Redesigning a minibinder against a Bacillota ABC transporter

The binder covers a largely hydrophobic surface of a Bacillota ABC transporter, formed by several beta strands and the helices and loops beside them. The target sequence, possibly a single domain of the protein, is: MIQLHNLRKSYGEKTILNSIDLSVNKGETVAIIGPSGSGKSTTLRCINLLERPDSGELTIGDTTYDLKNISNKDILDIRRKTAMVFQNFSLYENKTALHNITLPLIKSRKYDKRTAEAEAIKYLQKVGLEEWKDHYPSQLSGGQQQRVGIARALALKPEVILFDE

The starting design, a 72-residue minibinder, is: MTREQLLDLAEQFKRYTIHTVPSMREVLRRRERLARYGHPQTVEDALTPDPVFVRENGRLRPATEADYAAAQ

Predicted complex (target, then binder):
């Protein structure tokens, strides 16, 4: 189960998230819609703690996190359980498609280089980009860059996928 | 991407996915394409969502029949 309770975030006097409640059941792809500037992306970024919410509770599986009084250990735990696909792709321009995927596998999942490369190739195949593995982001279309970002997210085997269009 | 790759991708996204989508009209277009062809035609179709929530006044509420009707 994935659940948000009373998630809150303000920037100064401007409240962006005002008691967000959300549940995601197994097999669901929950959509959040709303006008531009309505805080859709902020909701996602507060879940994986790219932005720190002011308060709220996040439940992932059997673990509930108090987001107001969250420890560094719990922050790392949430970030390990979640993976984000970014609107702007957020690929390292100085790394190939392959290495954009292997980098977090090595650094966050402690894979050796050979295992990380095999896994990254597997996910590039899943998104139709195996032949582009040694290309840099500047050599890829926007759609191809998105697919590298998807491959990177899926390779991490997260419990939660956060897709920010 | 091939049909098979898009179907596998759709399956990968069915676990626990939270997805921002530009509008209800886009949700309906993706659902219509999936219904018409029986499989996703694009990556975005593979993310065809259910259920839908609307951001409103800093909160989330479930989409209603009125939201679907207004988008058509």
């Amino acid at each position: 189960m994935i659940q948000l309770h009373n998630l809150r975030k303000s920037y100064g006097e401007k409240t962006i998230l005002n008691s967000i409640d959300l549940s995601v059941n197994k097999g669901e792809t929950v959509a959040i819609i709303g006008p531009s500037g309505s805080g859709k992306s902020t909701t996602l970024r507060c879940i994986n703690l790219l932005e720190r919410p002011d308060s709220g509770e996040l439940t992932i599986g059997d673990t509930t996190y108090d987001l107001k009084n969250i420890s560094n250990k719990d922050i790392l735990d949430i970030r390990r359980k979640t993976a984000m696909v970014f609107q702007n792709f957020s690929l390292y321009e100085n790394k190939t498609a392959l290495h954009n995927i292997t980098l977090p596998l090595i650094k966050s999942r402690k894979y050796d280089k050979r295992t990380a490369e095999a896994e990254a190739i597997k996910y590039l195949q899943k998104v139709g980009l195996e032949e582009w593995k040694d290309h840099y982001p500047s050599q890829l279309s926007g759609g191809q860059q998105q697919r590298v970002g998807i491959a990177r997210a899926l390779a991490l085997k997260p419990e939660v996928i956060l897709f920010d269009e | 991407m091939t049909r098979e790759q898009l179907l596998d991708l759709a399956e990968q996204f069915k676990r626990y996915t939270i997805h921002t989508v530009p509008s209800m009209r886009e949700v309906l277009r993706r659902r219509e394409r999936l219904a018409r062809y029986g499989h996703p035609q694009t990556v975005e179709d593979a993310l065809t969502p259910d259920p839908v929530f609307v951001r409103e006044n800093g909160r989330l509420r479930p989409a209603t029949e009125a939201d679907y009707a207004a988008a058509q």

All structures and outcomes here are computed predictions, untested by experiment. Each trial alters the binder and is compared with the working design, the best so far.

With Met24Val in place, the target is predicted to be engaged about as well as by the starting design, which is retained. Both side chains, in the binder's second helix, rest against target Ile33, so this contact apparently does not need methionine's length.

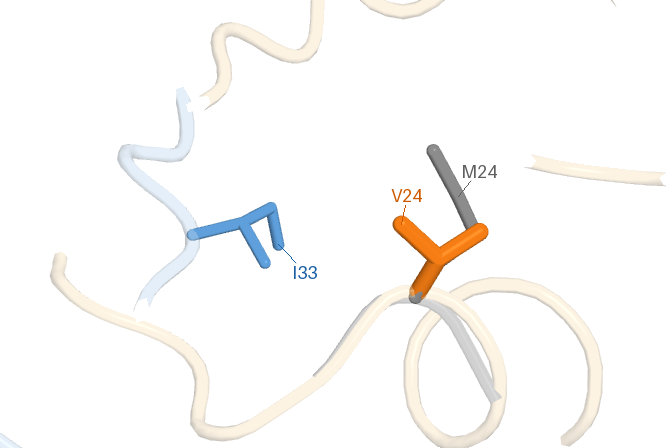
Met24Val beside target Ile33, with the old side chain gray, the new one orange and target residues blue. Only one of the repeated predictions is pictured each time, with dashes for its possible hydrogen bonds; the text goes by what most predictions agree on, which may be fewer bonds.

Due to Val21Met + Arg30Phe, the predicted interaction is severely undermined. Loop residue 21 keeps its backbone hydrogen bond to target Ile32 and adds one to Gly34. In the second helix, however, phenylalanine cannot replace the salt bridge from Arg30 to target Glu165 and finds no steady contact. That loss is a plausible cause, although the two substitutions are not tested separately.

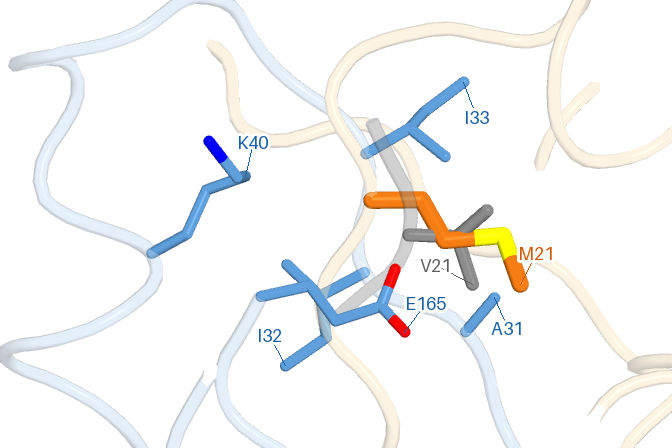
Val21Met with target Ala31, Ile32, Ile33, Lys40 and Glu165.

What Ile18Thr + Pro49Phe produces is much weaker predicted binding. Ile18, on the binder's first strand, sits among target Leu22, Val24, Ile32, Leu44 and Leu162. The smaller, polar threonine keeps the backbone pairing but touches only Leu44 and Val30, probably leaving this hydrophobic pocket underfilled. Phe49 also loses most of the loop proline's contact with target Thr29 and Ala31.

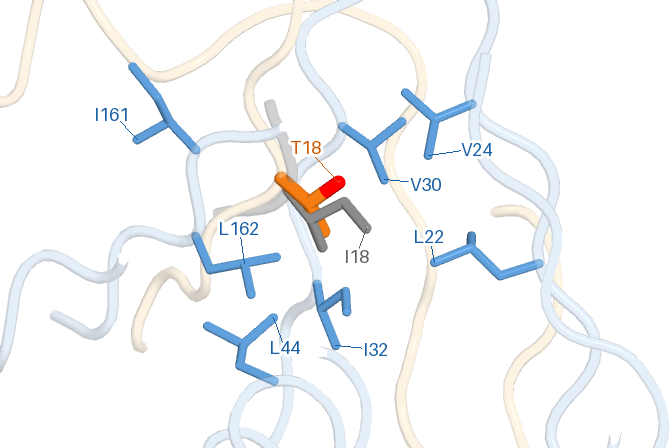
Ile18Thr with target Leu22, Val24, Val30, Ile32, Leu44 and Leu162.

With Pro51Arg in place, the modelled target is engaged better, and this becomes the working design. Proline, on the second strand, lay against target Glu28 and Val30. Arginine forms a salt bridge with Glu28 and hydrogen bonds to the backbone of target Ser23. It also supplies the backbone NH that proline lacks, and strand pairing now includes target Thr29 as well as Ala31. Both charge and pairing probably contribute.

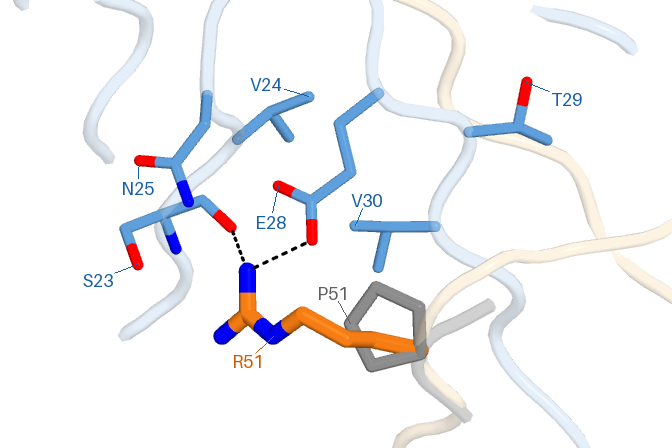
Pro51Arg with target Ser23, Glu28, Thr29 and Val30.

Due to Phe13Lys + Val43Ala, the computed interaction is undermined. Phe13, in the first helix, covers target Ile150, Ile161 and Phe163, a nonpolar patch that the charged lysine abandons. In the third helix, alanine loses valine's contact with target Arg147. Either loss of packing could explain the decline.

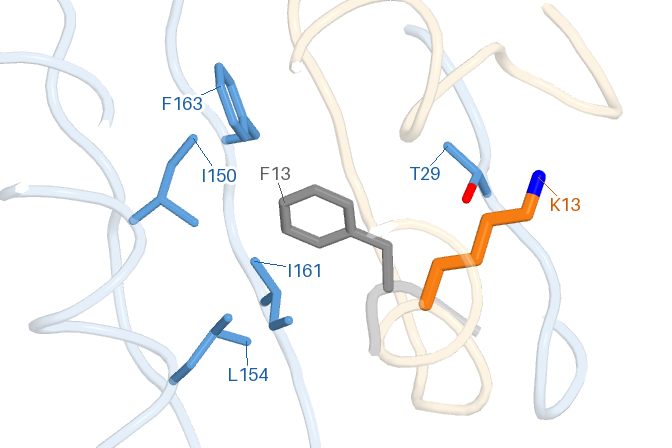
Phe13Lys with target Ile150, Ile161 and Phe163.

Arg59Thr produces essentially unaltered predicted binding and is not kept. Arginine, on the third strand, only grazes target Asn18, Ser19 and Ile20, while threonine settles against Asn18. Little seems to depend on this side chain here.

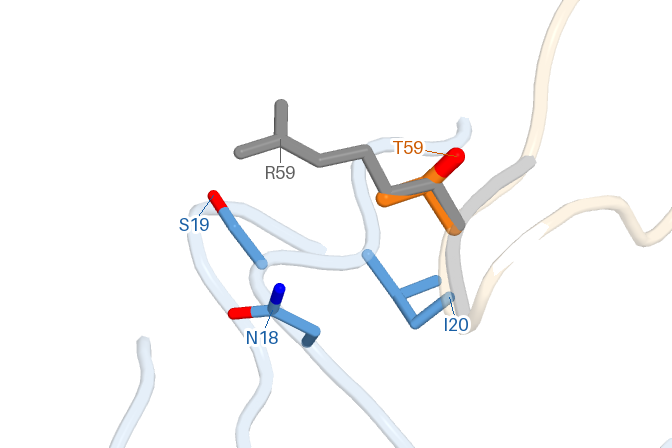
Arg59Thr with target Asn18, Ser19 and Ile20.

With Gln5Val + Asp50His in place, the target is expected to be engaged about as well as by the working design, which stands. In the first helix, position 5 trades a hydrogen bond to the backbone of target Gln125 for packing against Val127. Loop residue 50 retains its hydrogen bonds to the backbone of target Thr29, which evidently do not require aspartate.

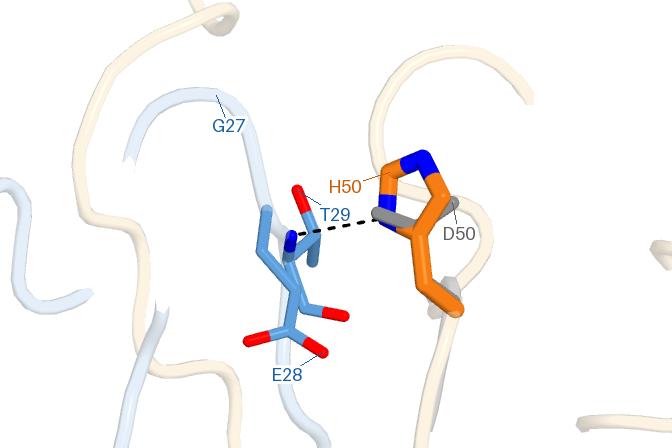
Asp50His with target Gly27, Glu28 and Thr29.

Due to Thr17Trp + Val54Met, the modelled interaction is undermined. On the first strand, tryptophan preserves threonine's contacts and also reaches target Phe163, while second-strand residue 54 still touches target Ile33. However, binder Phe13 loses target Ile161, and binder Arg15 loses a backbone bond to target Gly27. The added bulk may displace these neighbors.

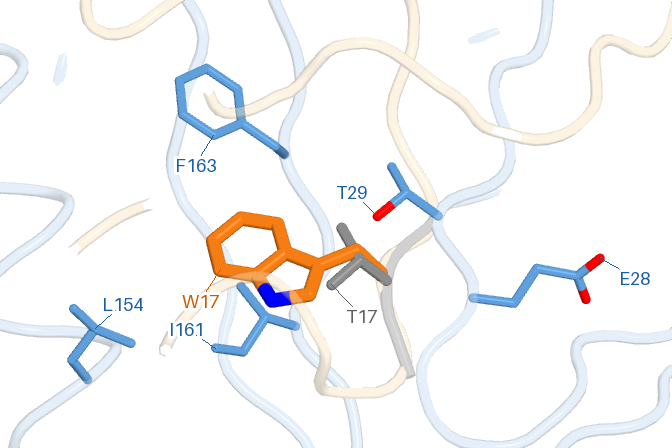
Thr17Trp with target Glu28, Thr29, Ile161 and Phe163.

What Arg55Met + Asn57Gly produces is tighter predicted binding, and both are carried forward. Second-strand Arg55 hydrogen bonded to the backbones of target Ile16 and Ser38. Methionine gives up those bonds but stays against target Ser38 and Gly39 and adds packing with Ile20, Ile32 and Lys40, suggesting that a flexible nonpolar chain suits this site. Residue 57 hardly meets the target in either form, though glycine may ease the turn, and binder Arg59 now bonds to the backbone of target Asn18.

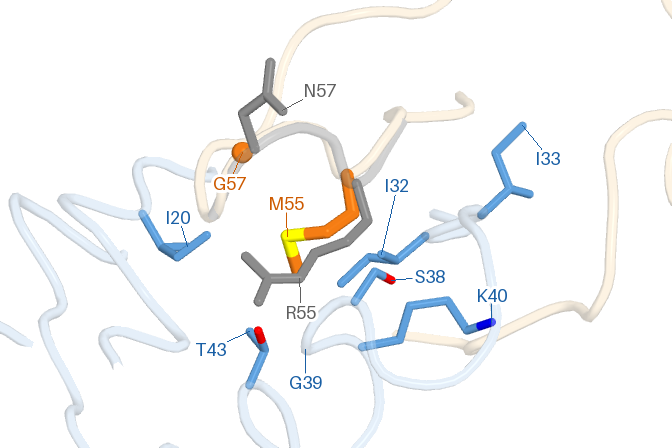
Arg55Met + Asn57Gly with target Ile20, Ile32, Ser38, Gly39 and Lys40.

With His19Pro in place, predicted engagement of the target is about the same, so the working design stays. This first-strand position loses its hydrogen bond to target Glu165, its contact with Phe163 and its backbone bond to Val30. Proline packs against target Thr29 and Ala31 instead, which may compensate.

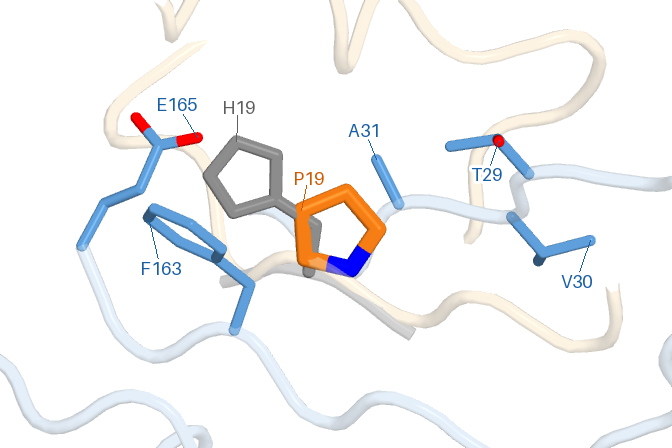
His19Pro with target Thr29, Val30, Ala31, Phe163 and Glu165.

Due to Gln12Thr + Arg59Lys, the predicted interaction is undermined. Yet first-helix residue 12 still touches target Leu154, and residue 59 still bonds to the backbone of target Asn18. The contacts do not explain this result.

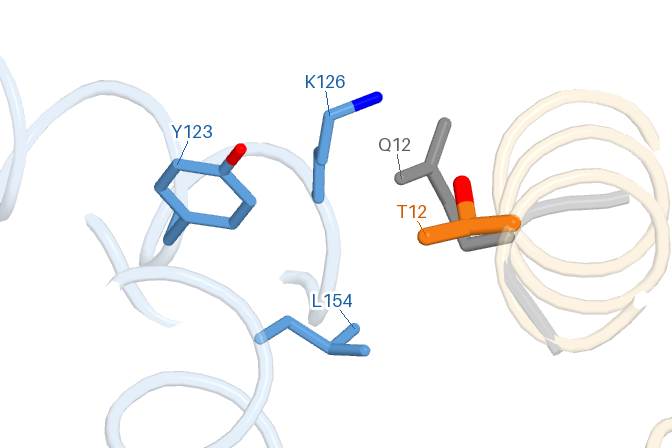
Gln12Thr with target Tyr123, Lys126 and Leu154.

Ile18Arg + Val52Ala produces far weaker computed binding. Arginine leaves the pocket around target Leu22, Val24, Ile32 and Leu162, and its backbone pairs with target Glu28 and Val30 instead of Ile161 and Phe163. As with threonine earlier, a polar residue seems ill suited to that pocket. Second-strand Ala52 also loses most of valine's contact with target Ile33.

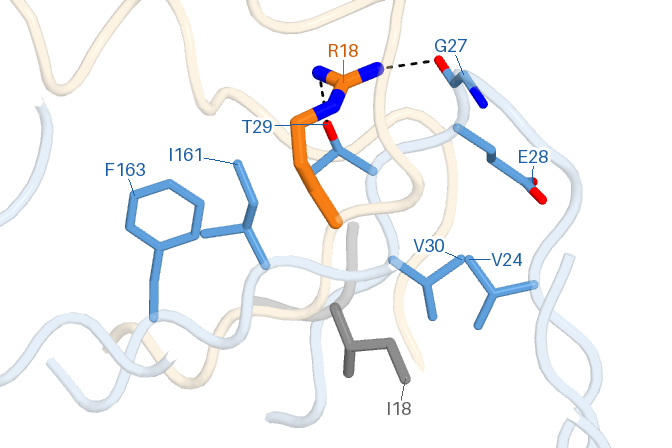
Ile18Arg with target Val24, Glu28, Thr29, Val30, Ile161 and Phe163.

With Arg15Lys + Thr20Pro in place, the modelled target is engaged far worse. Thr20, on the first strand, hydrogen bonds to target Phe163, Asp164 and Glu165. Proline, lacking both a hydroxyl and a backbone NH, keeps none of these bonds. At the end of the first helix, lysine drops arginine's bonds to the backbones of target Gly27 and Pro158. Both losses may loosen the strand's attachment.

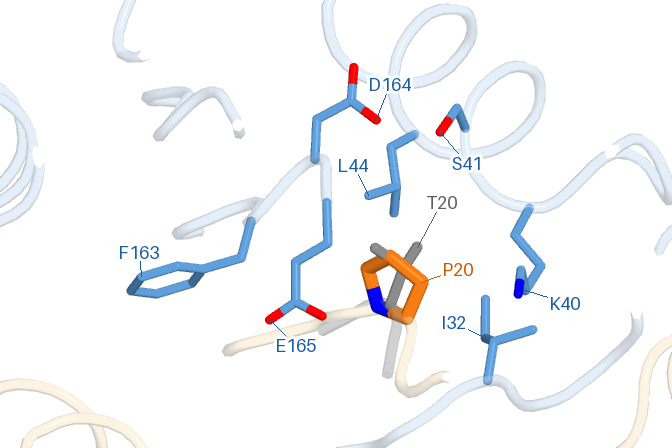
Thr20Pro with target Lys40, Leu44, Phe163, Asp164 and Glu165.

Due to Phe13Leu + Arg15Asp, the predicted interaction is undermined. Leucine keeps target Leu154 and gains Phe163 but loses Ile150 and Ile161; like lysine, it may be a poor replacement for an aromatic ring. Aspartate gives up arginine's hydrogen bonds and scarcely touches the target, perhaps repelled by target Glu159.

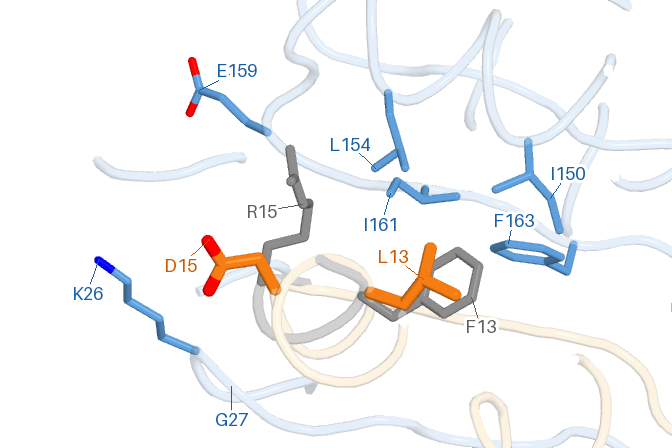
Phe13Leu + Arg15Asp with target Gly27, Ile150, Leu154, Glu159 and Ile161.

What Gln12Ser + His19Val produces is tighter predicted binding, and both enter the working design. Serine exchanges glutamine's contact with target Leu154 for a hydrogen bond to Lys126. Meanwhile, the first strand shifts register by one residue. Val19 takes over Ile18's former role, packing against target Ile32 and Leu162 and pairing with Ile161 and Phe163. Ile18 moves against target Thr29 and Phe163, and Thr20 inherits histidine's bond to target Glu165. Valine's nonpolar, strand-favoring character plausibly supports this arrangement, though serine may share the credit.

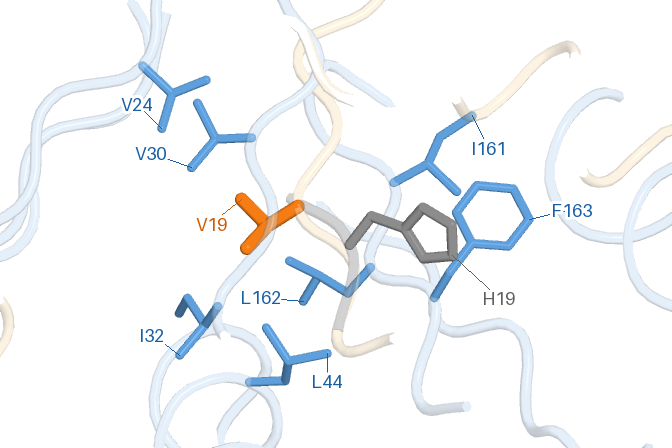
His19Val with target Val30, Ile32, Ile161, Leu162 and Phe163.

With Leu9Tyr + Thr20His in place, the target is predicted to be engaged far worse. His20 keeps the backbone pairing with target Val30 and Ile32 but, like proline before it, loses threonine's bond to Glu165. Tyr9 still touches target Val127, but its first-helix neighbors Gln5 and Ser12 lose their bonds to target Gln125 and Lys126, possibly through crowding.

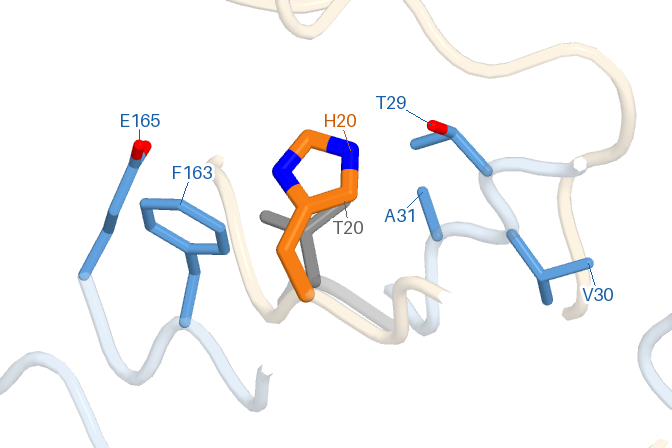
Thr20His with target Val30, Ala31, Phe163 and Glu165.

The best design carries Gln12Ser + His19Val + Pro51Arg + Arg55Met + Asn57Gly and is predicted, with a confidently modelled interface, to bind far better than the start. Its sequence is: MTREQLLDLAESFKRYTIVTVPSMREVLRRRERLARYGHPQTVEDALTPDRVFVMEGGRLRPATEADYAAAQ

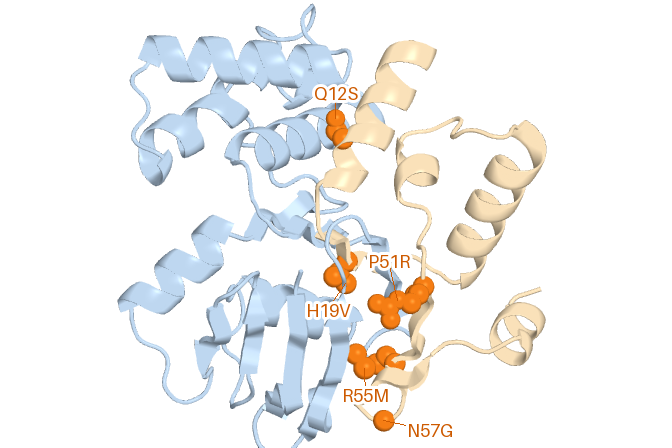
The final complex, with the target pale blue, the binder pale orange and side chains that differ from the start as orange spheres.

The predictions favor a binder that pairs its strands with the target's, through binder residues 17 to 21 and 50 to 55. They favor a branched hydrophobic side chain facing target Ile32 and Leu162, supplied by Ile18 or, after the shift, Val19. They also favor an aromatic ring at 13 over target Ile150 and Phe163, and methionine at 55 near target Ile20 and Ile32. The preferred polar partners are Arg51 for target Glu28, Thr20 and Arg30 for target Glu165, and Ser12 for target Lys126. Apart from Arg51, these preferences rest on paired substitutions and are less certain. The changes to avoid, on the same evidence, are polar or charged residues in the hydrophobic sites, proline or histidine at 20, and bulky aromatics at 9 or 17.